Antibody recognition of a Comamonadaceae DUF6883 domain

The surface that the antibody covers is built from helices, strands and neighbouring loops of a DUF6883 domain-containing protein from Comamonadaceae. Its helical part is rich in basic and aromatic side chains, while the strands mix aliphatic residues with polar and charged ones. The binder is an Fv of 224 residues, numbered sequentially along each chain rather than by an antibody convention.

Target sequence: MKPAPLPKERHIEKSKLVEYLLHPVNSRGKLGHFSRYGFNQGNWEALRDSLLRHAQENLVSAVVASQYGTKYIVTGALNTPSGRKPSPVVTAVWQQDTGETGVRFITAYPT

Starting binder: VH: EVQLLESGGGLVQPGGSLRLSCAASGFTFSNSPMSWVRQAPGKGLEWVSAIVANSDDTYYADSVKGRFTISRDNSKNTLYLQMNSLRAEDTAVYYCAKIDIADSYWGQGTLVTVSS VL: DIQMTQSPSSLSASVGDRVTITCRASQSDDSFLNWYQQKPGKAPKLLIYAASSLQSGVPSRFSGSGSGTDFTLTISSLQPEDFATYYCQQHDGFPLSTFGQGTKVEIK

Modelled complex:
């Protein structure tokens, strides 16, 4: 039985990229990974587009349901501005809040 | 059944070194990020270090950065923690942990005592 | 950095009591919040993951709630085997996590 597919309506808040993943302090070390592959606060739109493509090209690997909504876990290769091969494998977490049809981005981390 | 078994703990003097090992079985070790968590006697849990599956990325708590090195050998299903420049405050039970989004697996821990 | 503050640090209660333990994060980040039970000499045992999801094999008297910065573990009817220390844990998938300082529950 395959996990439910990731909902097609997907949103990534700018603050999740600029003030979290690409932030020198708030990323808690994740910036080191993303910067190695060519992402920074100045090109945050590239990370947004890469994460949206990652969600489109990779299958849901796990689903976690709760009273607050459903988390969808997607693992697979991430396109990067660096062109480095092999492409890094990243796990992204998306949240469908209770009562919503779409998902919002929560976090991503190297796998 | 996931199993994690720590070893290598013992008594060591301040400034000394010790290498912890964690033997893993019951899951595909090479696909799993792994962590070390410690607990000082009578105190709470403290995250120490983590490593991704491919060994390219390692992470450390500020209290151990520069002194501890996490590593793994996927061919031996083994996680390591090299501890250098040990201090009295490093005295703790050290747990090997596999912490997933919906699961958490821990070994029984290995005691490290740093004392003159 | 995210700080996790548990309250209370300890409590005493009778069998059958409803017990509530709280955990506050210093900032909201939509991360994962786990609750663990730890008995003396044993490794922590996962009770609740993702703030409110009950781990397989955990009695239904345990429940979790909360979101954002404020989280609660509830034991609806305390049993003798629930004597333990309880920890919350915040993590953002991997690699970093932060534990609360713990809450010791003693049975009268």

All structures and binding outcomes described here come from computation, and none has been measured. Each trial introduces a mutation into the parent sequence, meaning the best design found up to that point, and is judged against it.

Light-chain L96R, in CDR-L3, is expected to help binding. Leucine packs against target Arg28, and arginine keeps that contact despite the like charge, perhaps through its long aliphatic stem. Elsewhere, heavy-chain Ala53 gains a backbone-to-backbone hydrogen bond with target Thr111, so the benefit may be indirect. The mutation enters the parent sequence.

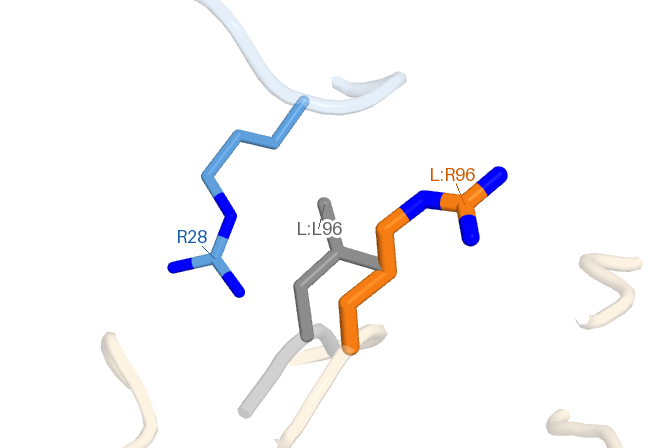
Light-chain L96R beside target Arg28, with the old side chain in gray, the new one in orange and the target in blue. The close-ups each come from a single predicted structure, whose polar contacts are dashed; the text follows the consensus of the predictions, so the two can differ.

In the same loop, light-chain F94L is expected to hurt. Phenylalanine packs against target Tyr109 while its backbone hydrogen-bonds to target Lys30. Leucine still reaches Tyr109 but loses the hydrogen bond, suggesting that the ring helps position the loop. Phe94 stays.

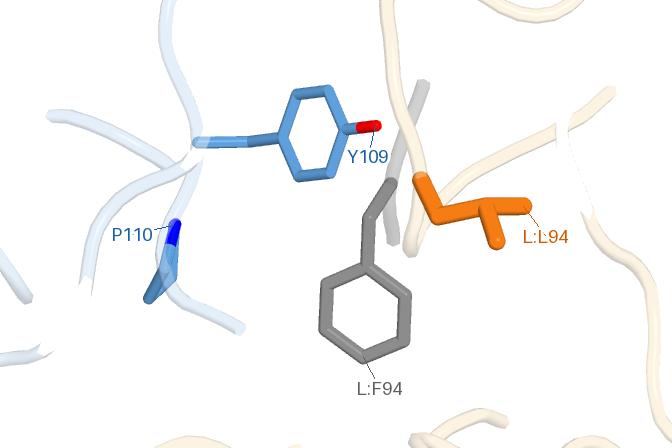
Light-chain F94L with target Tyr109 and Pro110.

Heavy-chain D57Y, in CDR-H2, is expected to make little difference. Aspartate forms a hydrogen bond with target His33 and a salt bridge with target Arg36. Tyrosine gives up both and lies against target Gly32 and Arg36, while light-chain Asp92 and Phe94 gain contacts. The new packing may offset the lost polar bonds, but the parent sequence keeps aspartate.

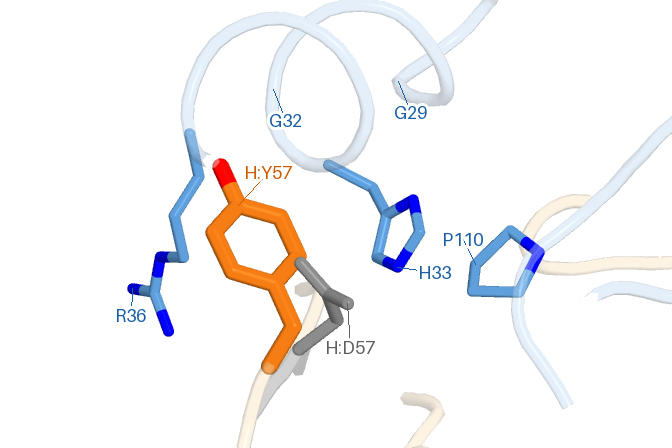
Heavy-chain D57Y with target Gly32, His33 and Arg36.

No appreciable change is expected from light-chain S53T either. This CDR-L2 serine hydrogen-bonds to the backbone of target Ala65, whereas threonine only grazes target Val64 and Ala65. The bond appears dispensable, and the mutation is not adopted.

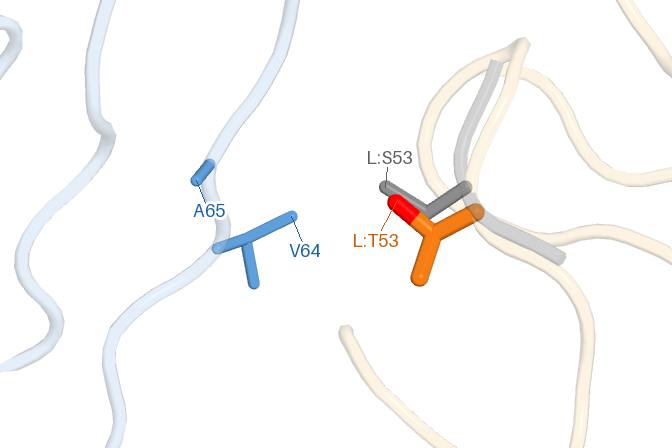
Light-chain S53T with target Val64 and Ala65.

Heavy-chain D56G is expected to hurt and is discarded. The backbone of this CDR-H2 aspartate hydrogen-bonds to target Arg36, but glycine makes no lasting contact. Nearby, heavy-chain Asp57 loses its bond to target His33, and heavy-chain Tyr59 leaves target Gly29. Since glycine could in principle form the same backbone bond, added loop flexibility is a plausible cause.

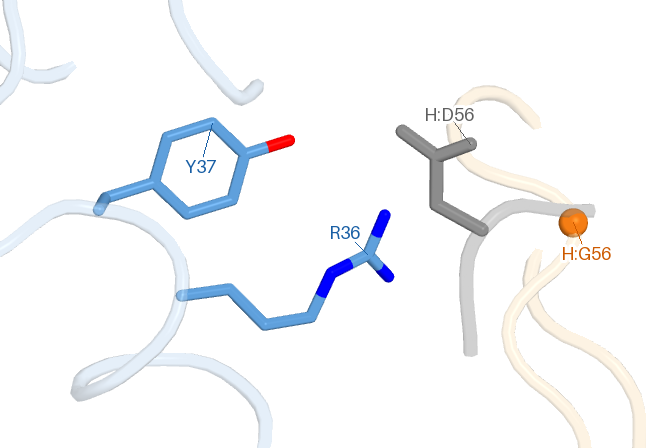
Heavy-chain D56G with target Arg36 and Tyr37.

With light-chain D30E, in CDR-L1, binding is expected to stay about the same. Aspartate forms salt bridges with target Lys16 and Arg104 and packs against target Ile106. The longer glutamate retains the last two contacts, which suggests that the Lys16 bridge adds little. Asp30 remains.

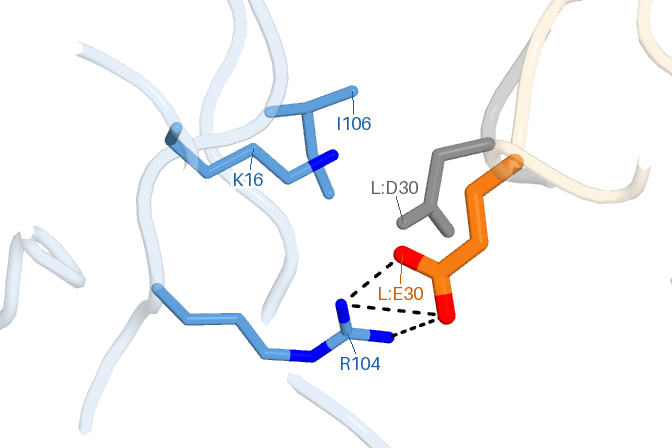
Light-chain D30E with target Lys16, Arg104 and Ile106.

Light-chain F94M is expected to hurt. Methionine merely brushes target Tyr109 and Pro110, and the backbone bond to target Lys30 disappears. The binder also shifts on the target, losing contacts with Gly29, Arg104 and Arg28. Neither leucine nor methionine seems able to stand in for the flat, rigid ring, so phenylalanine is retained.

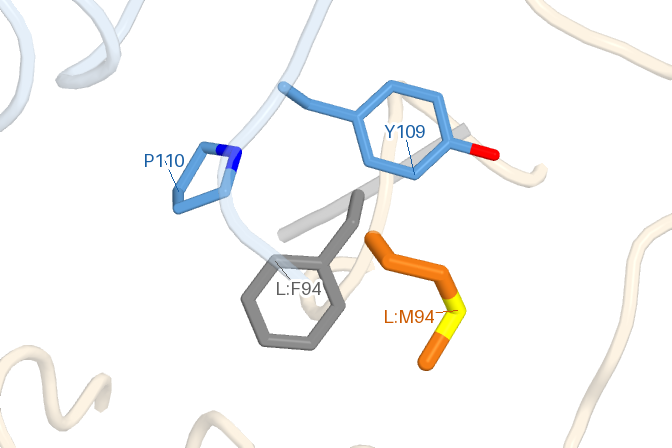
Light-chain F94M with target Tyr109 and Pro110.

Heavy-chain V52T, in CDR-H2, is expected to help and joins the parent sequence. Valine and threonine have similar branched shapes, and both pack against target Pro110 and Thr111. Light-chain Phe94 gains a contact with Pro110, but it does so in neutral and unfavorable trials too. A hydroxyl may suit this spot beside the target's polar chain end, though the contacts do not establish why.

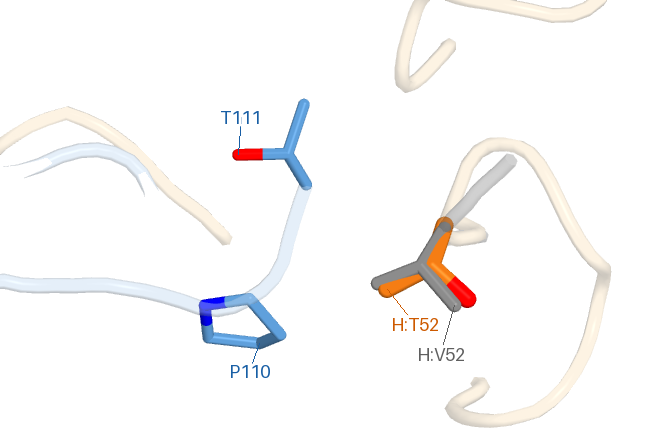
Heavy-chain V52T with target Pro110 and Thr111.

Further along that loop, heavy-chain Y59L is expected to hurt badly. Tyrosine rests on target Gly29, where the absence of a side chain lets a ring approach the backbone closely. Leucine holds no steady contact, and hydrogen bonds to target Thr111, Tyr20 and Lys30 vanish elsewhere. A few new contacts apparently fail to compensate, and Tyr59 is kept.

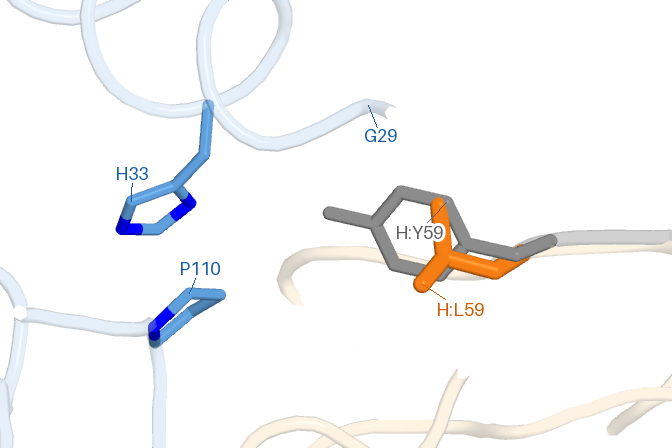
Heavy-chain Y59L with target Gly29, His33 and Pro110.

Shortening a CDR-H3 side chain through heavy-chain I101V is expected to be roughly neutral. Isoleucine packs against target Ile73 and Tyr109, while valine reaches only Ile73. This hydrophobic patch seems to tolerate one carbon fewer, but with nothing gained overall, isoleucine stays.

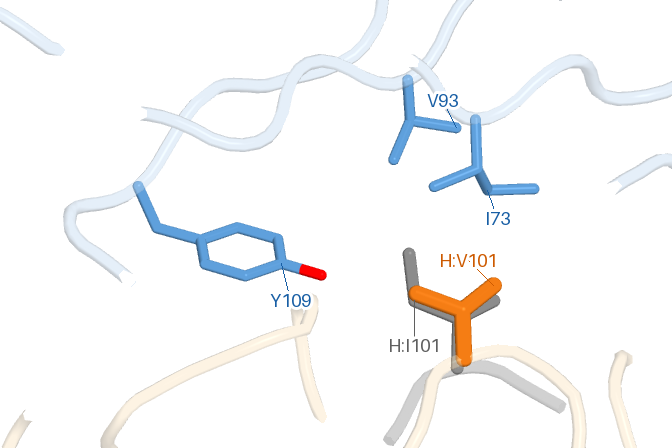
Heavy-chain I101V with target Ile73, Val93 and Tyr109.

Heavy-chain D57N is expected to hurt. Asparagine preserves the hydrogen bond and packing with target His33, but being uncharged it cannot form the salt bridge to target Arg36. Heavy-chain Thr52 also loses touch with target Thr111. Unlike tyrosine, asparagine offers Arg36 no packing in exchange, which may explain their different outcomes. The mutation is dropped.

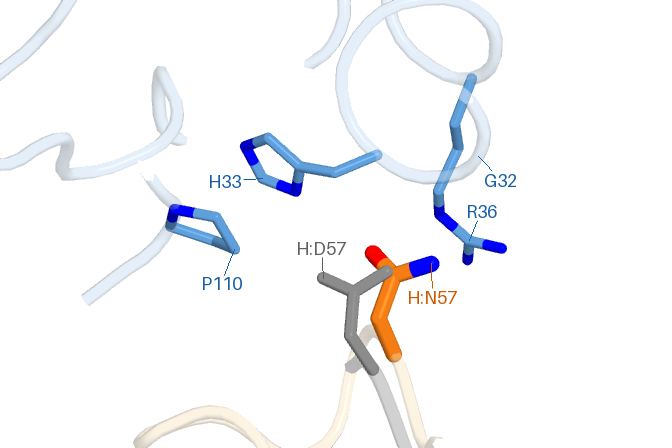
Heavy-chain D57N with target His33 and Arg36.

For light-chain G93Y, in CDR-L3, the expectation is that it hurts severely. Glycine makes only glancing contact with target Tyr109, whereas tyrosine packs against target Arg28 and Lys30. However, light-chain Gln90, Asp92 and Phe94 lose their hydrogen bonds to target Arg28, Tyr20 and Lys30, respectively. The added bulk seems to disturb the loop's polar network, and glycine is retained.

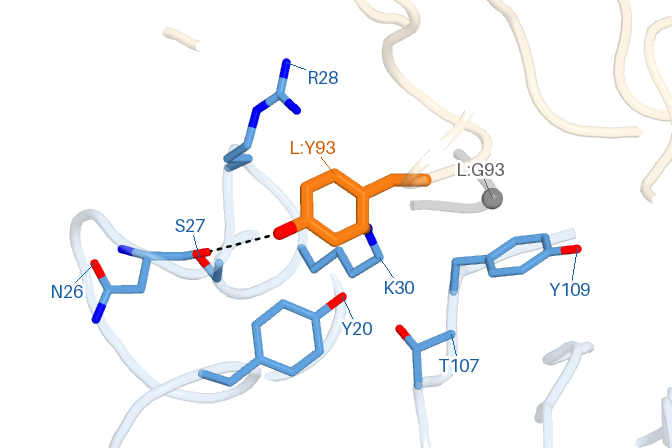
Light-chain G93Y with target Tyr20, Arg28, Lys30 and Tyr109.

Light-chain Y49W, a framework mutation, is also expected to hurt greatly. Both rings pack against target Val64, and the only contact lost is the hydrogen bond from light-chain Thr98 to target Arg28. The larger indole may fit poorly, but the contacts do not account for so large an effect. Tyr49 stays.

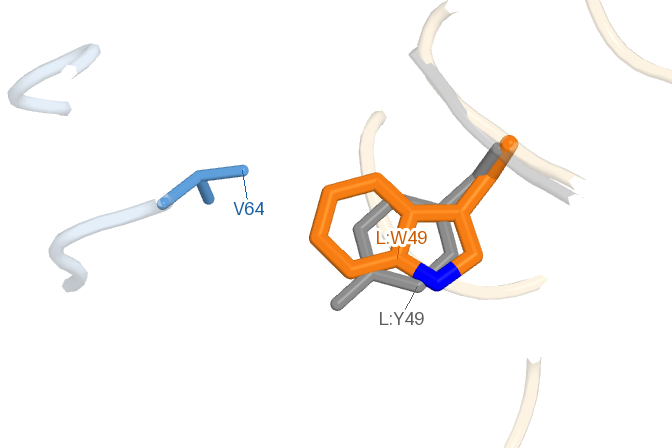
Light-chain Y49W with target Val64.

In CDR-L2, light-chain S52P is expected to help. Serine scarcely reaches target Ser66 and Tyr68, while proline packs against both. Light-chain Phe32 gains a contact with target Ile106, although light-chain Asp30 loses its bridge to target Lys16. Proline probably supplies a compact nonpolar surface and steadies the loop. It is carried into the parent sequence.

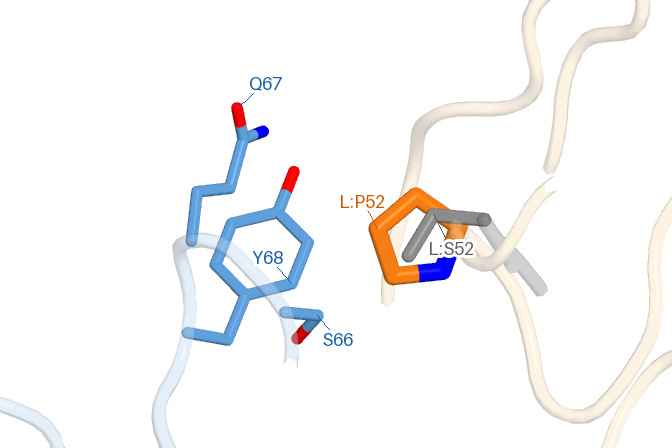
Light-chain S52P with target Ser66, Gln67 and Tyr68.

Replacing that proline through light-chain P52L is expected to hurt. Leucine also packs against target Ser66 and Tyr68, but the Phe32 contact with target Ile106 disappears and the bridge to target Lys16 returns. Nonpolar contact alone thus seems insufficient, pointing to proline's shape or rigidity. Proline remains.

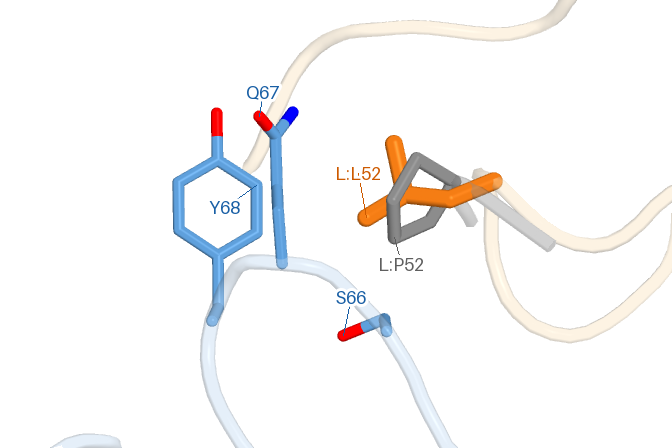
Light-chain P52L with target Ser66, Gln67 and Tyr68.

Heavy-chain Y59R is expected to hurt substantially and is rejected. Arginine maintains the packing against target Gly29 and adds a hydrogen bond to its backbone, but brings a positive charge close to target Arg36. The light chain also loses its Asp30 bridge to target Arg104 and its Phe32 contact with target Ile106. Repulsion may contribute, and the leucine result suggests that the ring itself matters as well.

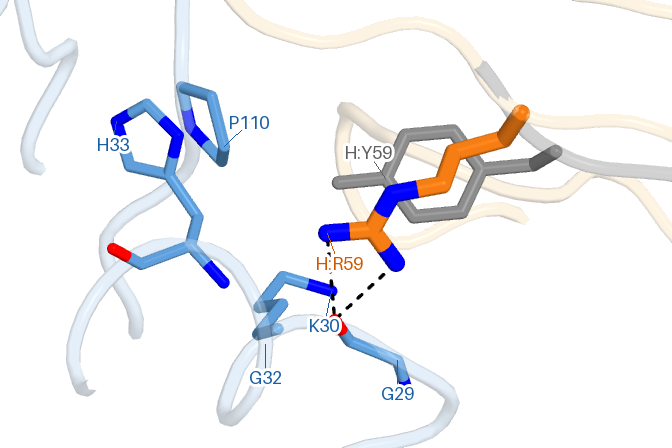
Heavy-chain Y59R with target Gly29, Lys30 and His33.

Heavy-chain D57I is expected to hurt a great deal, so aspartate is kept. Isoleucine packs against target His33 and Pro110 but forms neither the His33 hydrogen bond nor the salt bridge to target Arg36. Across the variants at this position, engaging Arg36 by charge or by a ring appears to preserve predicted binding, and abandoning the His33 bond along with Arg36 seems most costly.

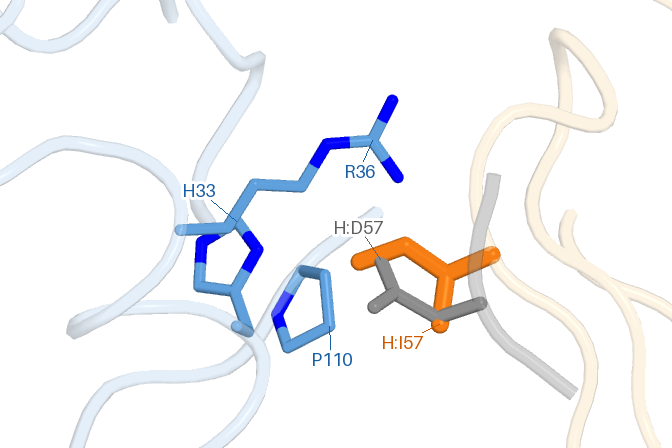
Heavy-chain D57I with target His33, Arg36 and Pro110.

Light-chain G93N is expected to hurt sharply and is not kept. Where glycine lightly touches target Tyr109, asparagine makes only marginal contact with target Arg28 and Lys30. The binder moves, giving up contacts with target Gly29, Val93 and Arg104. Because both a large aromatic and a smaller polar residue fare poorly, the loop probably needs glycine's small size or backbone freedom.

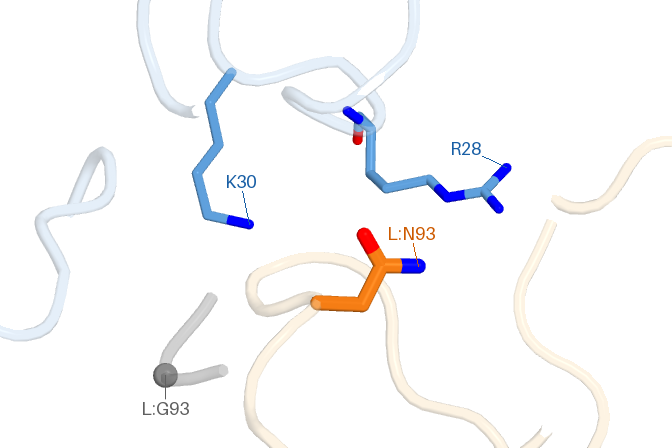
Light-chain G93N with target Arg28 and Lys30, the old binder superimposed on the new pose.

The best design overall combines heavy-chain V52T with light-chain S52P + L96R. It is predicted to bind far better than the starting design, and its interface is modelled with confidence.

Final binder: VH: EVQLLESGGGLVQPGGSLRLSCAASGFTFSNSPMSWVRQAPGKGLEWVSAITANSDDTYYADSVKGRFTISRDNSKNTLYLQMNSLRAEDTAVYYCAKIDIADSYWGQGTLVTVSS VL: DIQMTQSPSSLSASVGDRVTITCRASQSDDSFLNWYQQKPGKAPKLLIYAAPSLQSGVPSRFSGSGSGTDFTLTISSLQPEDFATYYCQQHDGFPRSTFGQGTKVEIK

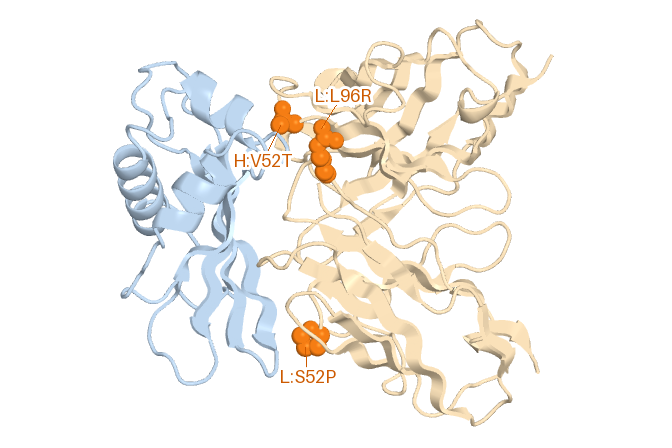
The final complex, with the target in pale blue, the binder in pale orange and the side chains that differ from the start as orange spheres.

Against this target, the predictions favor acidic side chains facing the basic surface: heavy-chain Asp57 at target His33 and Arg36, and aspartate or glutamate at light-chain position 30 near target Arg104. Heavy-chain Asp56 is preferred to glycine. Light-chain Gln90, Asp92 and Thr98 supply polar contacts to target Arg28, Tyr20 and Lys30, although these positions are not themselves varied.

The favored packing comes from heavy-chain Tyr59 on target Gly29, light-chain Phe94 on target Tyr109 and Pro110, and light-chain Tyr49 on target Val64, with isoleucine or valine at heavy-chain position 101 against target Ile73. Predicted gains come from heavy-chain Thr52 beside target Pro110 and Thr111, light-chain Pro52 against target Ser66 and Tyr68, and light-chain Arg96 along target Arg28. The predictions argue against replacing the rings of heavy-chain Tyr59 or light-chain Phe94 with nonaromatic side chains, enlarging light-chain Tyr49, adding a side chain at light-chain Gly93, or leaving target Arg36 without a partner.